# Tuning a minibinder against a Megasphaera hotdog fold protein

The starting design is a 91-residue minibinder that pairs its single strand with a strand of the target, a hotdog fold domain-containing protein from Megasphaera. Its first helix lies between the target's sheet and helix, and its second runs along that target helix. All structures and outcomes here are computed predictions, not measurements.

Target sequence: MTTACMAALSVRFLAKSWGTYVFKKTGMPAYTADLHIRFREAVPIGEEIRVVGRLKSQRNRLYLMEGIVYKATGAVAATAEAKLMAEK

Starting binder: QPLTAEVTIRLISKSKSERRLESLLLIAVILALVYMIFIAEKGQPPSKEELVEALREEREGVLEAIGEEDEEEAEDMKELFDQMIEQIANQ

The predicted pose of the binder on its target:
Amino acid sequence: MTTACMAALSVRFLAKSWGTYVFKKTGMPAYTADLHIRFREAVPIGEEIRVVGRLKSQRNRLYLMEGIVYKATGAVAATAEAKLMAEK
Amino acid sequence: QPLTAEVTIRLISKSKSERRLESLLLIAVILALVYMIFIAEKGQPPSKEELVEALREEREGVLEAIGEEDEEEAEDMKELFDQMIEQIANQ
Repeated sequence: MTTACMAALSVRFLAKSWGTYVFKKTGMPAYTADLHIRFREAVPIGEEIRVVGRLKSQRNRLYLMEGIVYKATGAVAATAEAKLMAEK
Repeated sequence: QPLTAEVTIRLISKSKSERRLESLLLIAVILALVYMIFIAEKGQPPSKEELVEALREEREGVLEAIGEEDEEEAEDMKELFDQMIEQIANQ
């Protein structure tokens, strides 16, 4: 049970809480949310990070969202992409 | 014009474990996801108060998802969440 196992466990509970939270806050059913997360580099303890969330594009009711975590060096530590479908 | 929200934080831990580093990154990703939800729903970033409330709700959801199977991970996750929330609340 190593880094890969810890990441898989973390993604599972993140996906569960994400779906519940999205529905609770937006009214969008969890099944309309699609989430992809990529961890690229570790972040040392105590290093400043910059966390960004943004709308990449919107087409009708489809929102393509992006999250990015930057290290103090400017390198990308993690990314997230989400597709959210708004109700009419 | 894409809507964007960002914040800079620094999480400090007395623990040196590699698990703590992974938890830090996961919490940062959760913060980004909260930004995305507010931007999608409201068309604008959350206020400080809205962000703090949302992060408290996410904390509880994450802790519940971890459950009893890994009390050490739950404790580590809670500490990092609380630190992030405190820094945001004090900005």

Target residues are always labelled as such; all others belong to the binder. Each candidate is built on the best design so far, the incumbent.

## 1. L26G and E58F

Under L26G and E58F, the predicted interface becomes far stronger, and both are kept. Glu58 hydrogen-bonds to target Ser17 and touches target Tyr21, whereas Phe58 lies against both and adds target Trp18, a patch suited to an aromatic ring. Gly26 largely gives up leucine's contacts with target Ser10, Phe13 and Leu14. The binder shifts and its strand slips register, with Ala5 replacing Leu3 opposite target Leu55. Neither mutation can be credited alone.

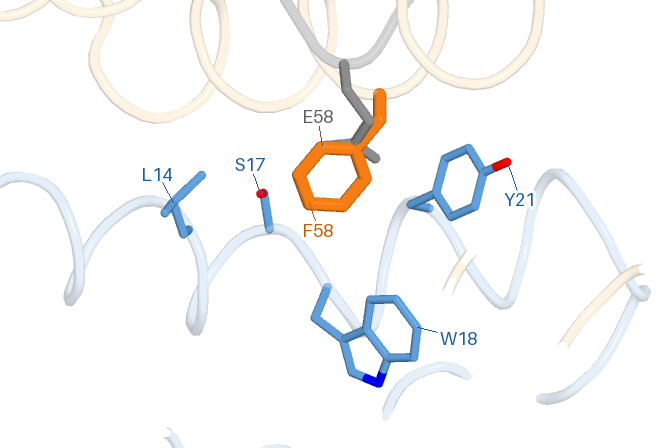
E58F, with the old side chain gray, the new one orange, and target Leu14, Ser17, Trp18 and Tyr21 blue. Dashes in these pictures mark polar contacts in a single prediction; only those that persist from model to model count as bonds in the text.

## 2. L21K and E41D

With L21K and E41D, computed binding comes out far weaker than for the incumbent. Leu21 grazes target Val43, while Lys21 rests on target Ile45; the shorter Asp41 still meets target Thr26. A charge beside a hydrophobic loop may be costly, though the pose also moves.

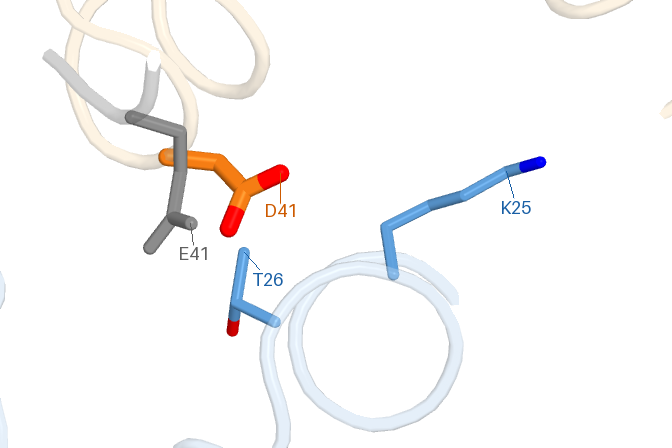
E41D beside target Lys25 and Thr26.

## 3. L11K, K14P and V62T

For L11K, K14P and V62T, predicted affinity is diminished. Lys11 loses leucine's backbone hydrogen bond and packing with target Ile49, and Pro14 only brushes target Ile45. Thr62 trades valine's contact with target Leu14 for target Phe13 and a hydrogen bond to target Ser17. Either lost hydrophobic contact could matter.

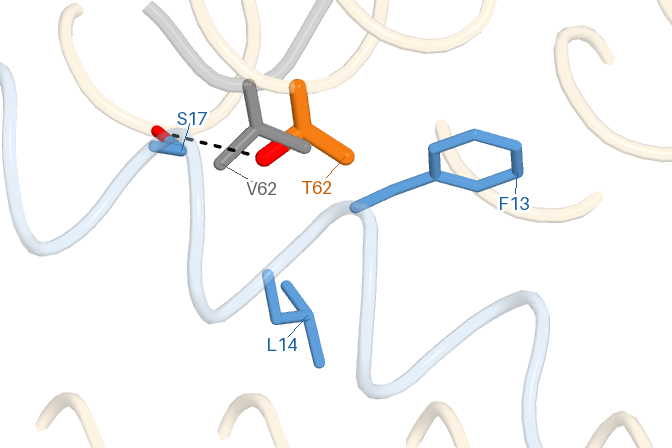
V62T among target Phe13, Leu14 and Ser17.

## 4. L11F and A65L

Relative to the incumbent, L11F with A65L seems to disfavor the modelled complex. Phe11 still touches target Ile49 but loses the backbone bond to it, and the strand changes register. That may outweigh the closer contact Leu65 makes with target Phe13 and Lys16.

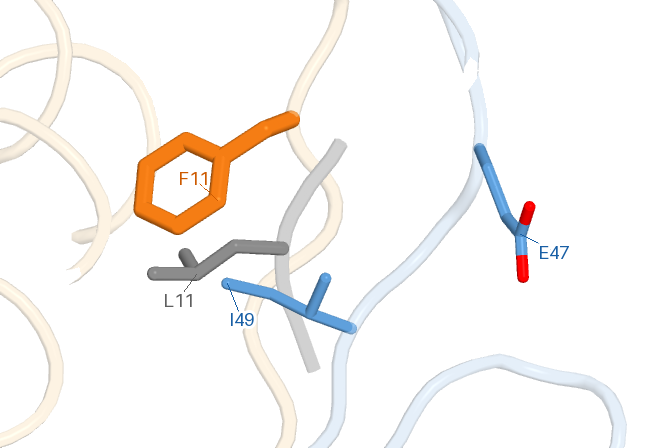
L11F near target Glu47 and Ile49, with the old binder laid onto the new pose.

## 5. E73Q

From what the model says, E73Q likely diminishes binding. Glutamate and glutamine both hydrogen-bond to target Ser10 and lean on target Phe13, so the local contacts don't explain the drop. The charge is gone, and the strand changes register elsewhere.

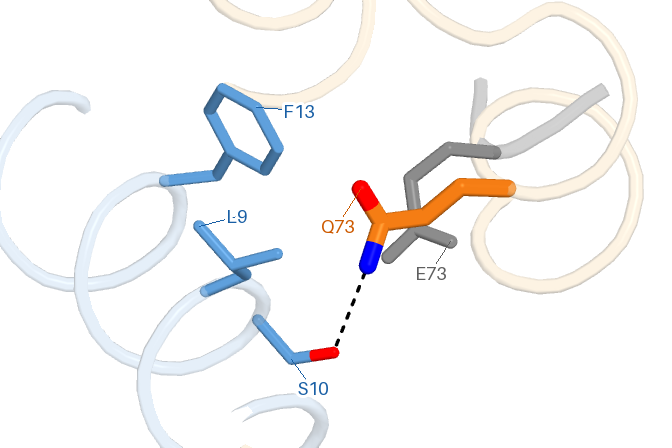
E73Q with target Leu9, Ser10 and Phe13.

## 6. V62S

Under V62S, the interface is expected to weaken. Val62 sits against target Leu14, while the smaller, polar serine only skims target Phe13, Leu14 and Ser17. Together with the threonine candidate, this suggests that position 62 needs a nonpolar side chain.

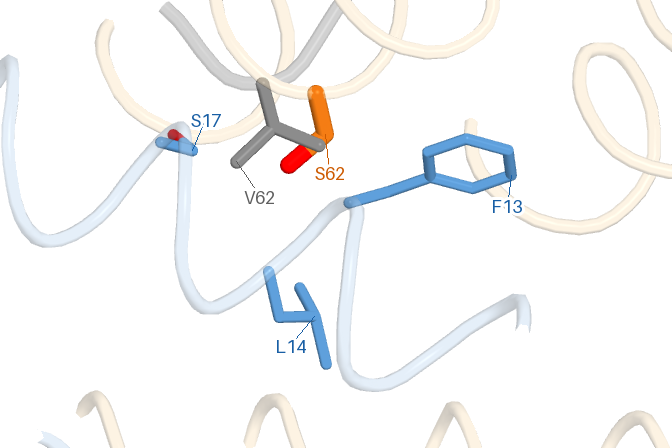
V62S facing target Phe13, Leu14 and Ser17.

## 7. L3N and T4E

With L3N and T4E, predicted binding comes out about equal, so the incumbent stays. Asn3, like leucine, makes only glancing contact with target Leu55. Glu4 settles against target Arg54 as Glu6 leaves it, perhaps an even exchange.

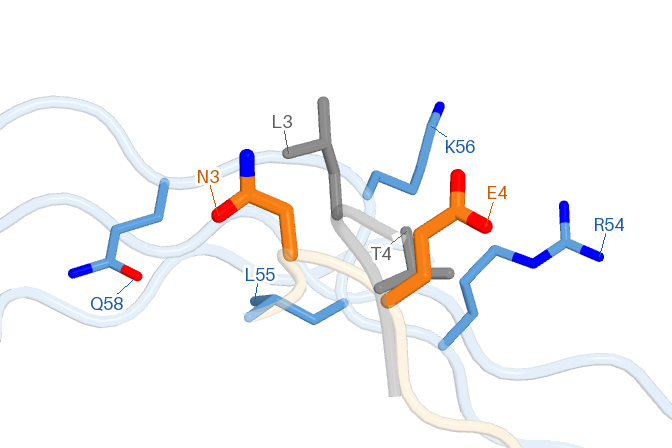
L3N and T4E alongside target Arg54, Leu55, Lys56 and Gln58.

## 8. M36A

For M36A, computed affinity falls below the incumbent's. Met36 spans target Gly53, Arg54, Leu55 and Met65, whereas alanine reaches only target Arg54 and Met65. A methyl group probably leaves this part of the sheet poorly covered.

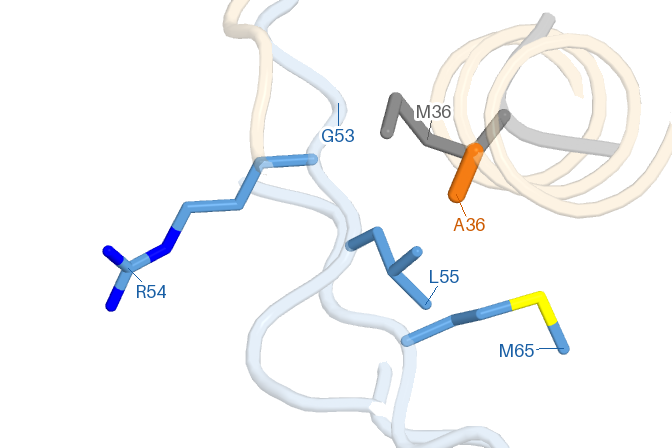
M36A against target Gly53, Arg54, Leu55 and Met65.

## 9. V29M and M36D

V29M with M36D is predicted to strongly disfavor complex formation. Met29 keeps valine's contacts and adds target Gly67, Ile68 and Val69. Asp36 loses target Leu55 but hydrogen-bonds to the backbone of target Arg54 and Glu66. Burying a carboxylate may cost more than those bonds repay, although crowding by Met29 is also possible.

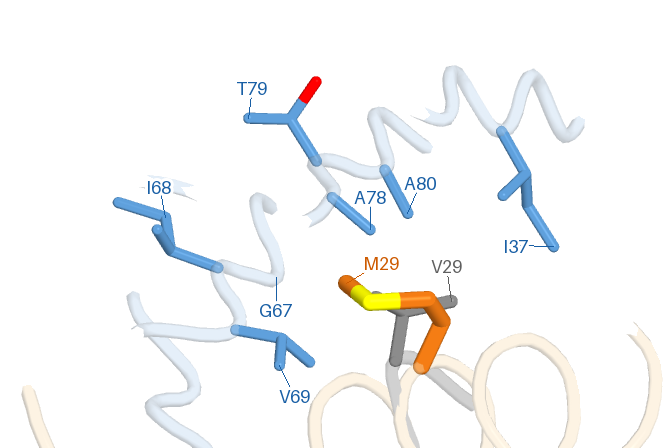
V29M among target Ile37, Gly67 to Val69, and Ala78 to Ala80.

## 10. I9L, I30M and A65E

According to the model, I9L, I30M and A65E likely enhance binding, and all three carry forward. Leu9 preserves the backbone bond to target Val51. Met30 keeps target Trp18 and Leu35 and adds target Leu14. Where alanine hardly reaches the surface, Glu65 lies on target Phe13 and forms a salt bridge with target Lys16. Both the extra packing and the charge pair are plausible contributors.

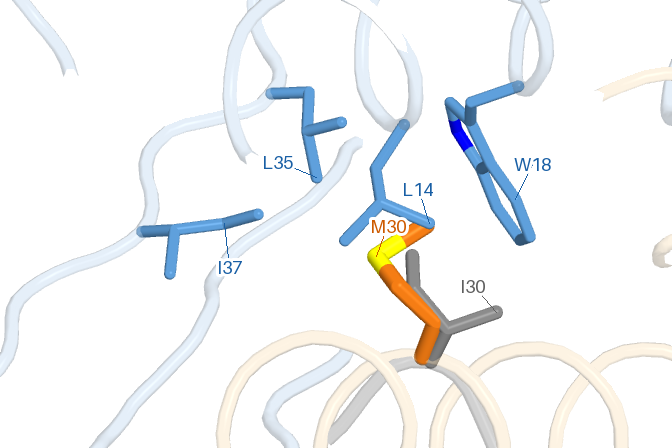
I30M with target Leu14, Trp18, Leu35 and Ile37.

## 11. E6L and M30A

Under E6L and M30A, the modelled interface becomes much weaker. Position 6 moves from target Val52 to target Val51, where it makes a backbone bond. Ala30 loses methionine's hold on target Leu14, Trp18 and Leu35. Uncovering that hydrophobic patch is a likely cause, though M30A is not tested alone.

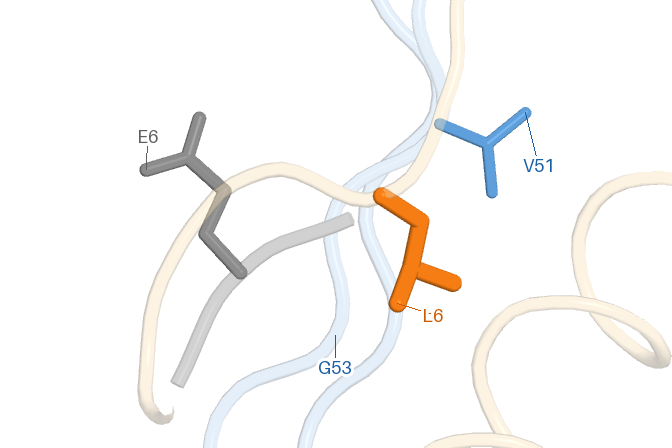
E6L near target Val51 and Gly53, with the old binder laid onto the new pose.

## 12. L31M and D70Q

With L31M and D70Q, computed binding roughly matches the incumbent's, and neither is kept. Met31 drops leucine's contact with target Val51, while Gln70 stays at the fringe, near target Leu9 and Phe13. Both positions appear to tolerate these changes.

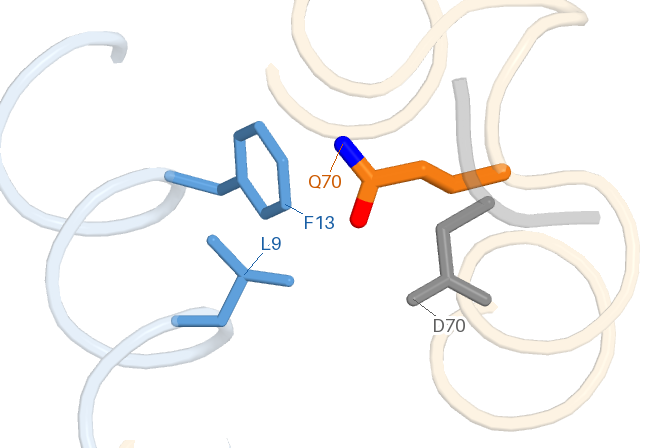
D70Q near target Leu9 and Phe13.

## 13. K14P, E22R and I37V

For K14P, E22R and I37V, predicted affinity is sharply diminished. Pro14 loses a faint contact with target Ile45, and Arg22 stays on target Phe39 with its charge reversed. Val37 keeps target Trp18 but exchanges target Tyr21 for target Val22 and Leu84. A stiffer loop, the charge reversal or the shorter side chain could each be responsible.

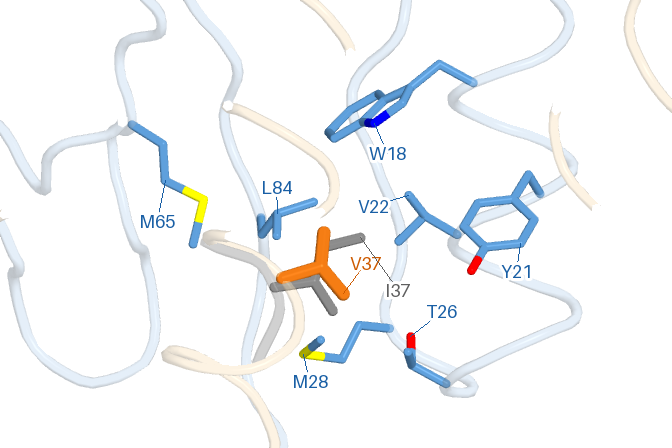
I37V amid target residues including Trp18, Tyr21, Val22 and Leu84.

## 14. M36H

Relative to the incumbent, M36H seems to favor the modelled complex, and it is adopted. His36 keeps target Leu55 and leaves target Gly53, Arg54 and Met65 for target Tyr63. Its ring may suit that aromatic neighbor, offering bulk that alanine lacks without aspartate's negative charge. The pose also shifts, letting Arg20 hydrogen-bond to the backbone of target Val43, so the gain need not be local.

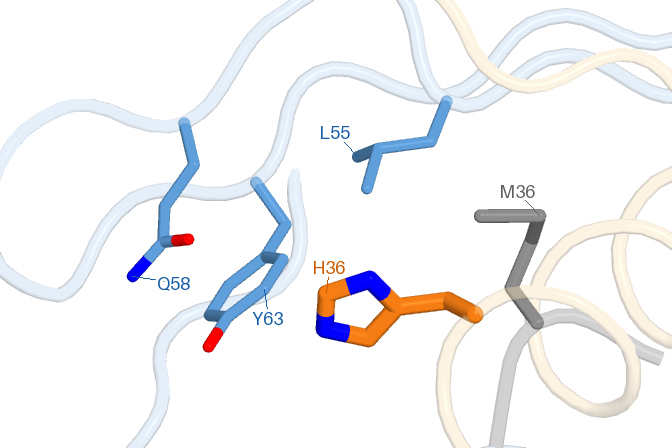
M36H with target Leu55, Gln58 and Tyr63, the old binder laid onto the new pose.

## 15. I12V and I66M

By the model's account, I12V and I66M likely diminish binding. Ile12 brushes target Ile45, whereas Val12 rests on target Gly46; Met66 keeps isoleucine's contact with target Phe13. These small differences offer no clear cause, though the strand slips register again.

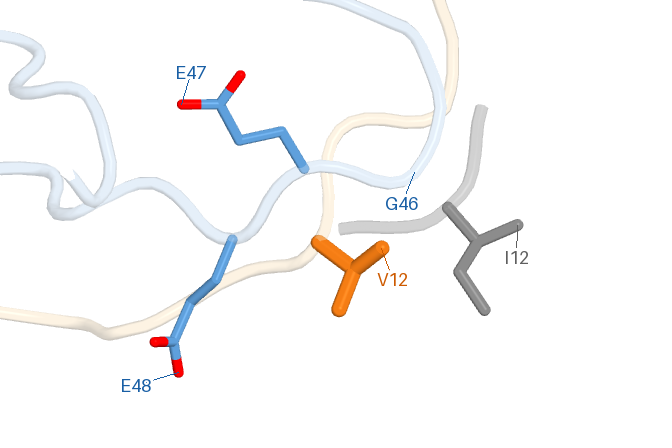
I12V beside target Gly46, Glu47 and Glu48, with the old binder laid onto the new pose.

## 16. M30Y, A32V and F58Y

Under M30Y, A32V and F58Y, the predicted interface is neither stronger nor weaker, so the incumbent stands. Met30 only grazes target Trp18 in the current pose, while Tyr30 reaches target Tyr21. Val32 adds target Leu55. Tyr58 leaves target Tyr21 but hydrogen-bonds to target Trp18 and the backbone of target Leu14. Those bonds may merely repay the cost of taking a hydroxyl out of water.

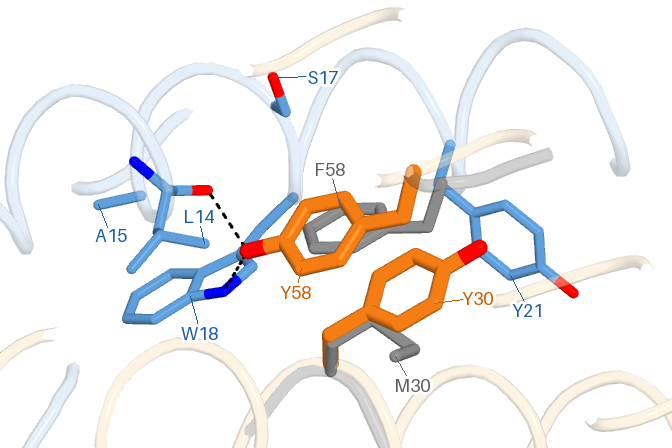
F58Y and M30Y around target Leu14, Ala15, Ser17, Trp18 and Tyr21.

## 17. S23Q

With S23Q, computed binding comes out about level, and serine stays. Ser23 lightly touches target Ser10 and Leu14, and Gln23 only the latter, consistent with a peripheral position.

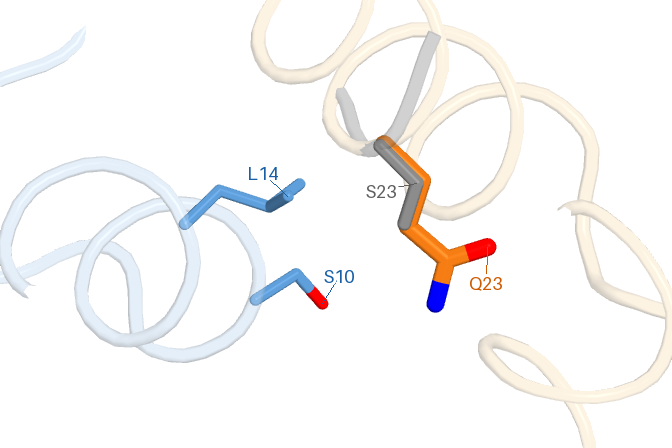
S23Q near target Ser10 and Leu14.

## The resulting design

The overall best is candidate 14, carrying I9L, L26G, I30M, M36H, E58F and A65E. It is predicted to bind far better than the start, and its interface is modelled with confidence.

Final binder: QPLTAEVTLRLISKSKSERRLESLLGIAVMLALVYHIFIAEKGQPPSKEELVEALREFREGVLEEIGEEDEEEAEDMKELFDQMIEQIANQ

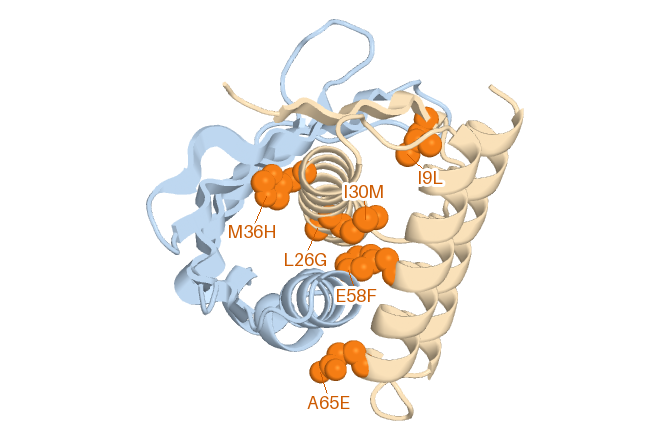
The final complex, with the target pale blue, the binder pale orange, and side chains that differ from the start as orange spheres.

## What this target wants

The predictions favor a strand and adjoining loop, binder positions 3 to 11, whose backbone pairs along target Gly46 to Leu55. Beside it, the first helix supplies nonpolar side chains: Leu21 and Leu25 on the target's sheet, and Val29, Leu33 and Ile37 around target Trp18, Tyr21 and Val22. Position 36 does best with histidine against target Leu55 and Tyr63.

Along the target's helix, the favored pattern is an aromatic ring at 58, nonpolar valine at 62, and glutamate at 65 and 73. Glu57, Glu65 and Glu69 pair with target Lys25, Lys16 and Arg12, respectively. Support for Gly26, Met30, Phe58 and Glu65 comes only from combined mutations.

Single mutations argue against alanine at 36, serine at 62 and glutamine at 73. Less directly, the combined candidates warn against replacing Leu11, trimming position 30 to alanine, or placing a charge at 21 or 36, where the modelled surroundings are largely hydrophobic.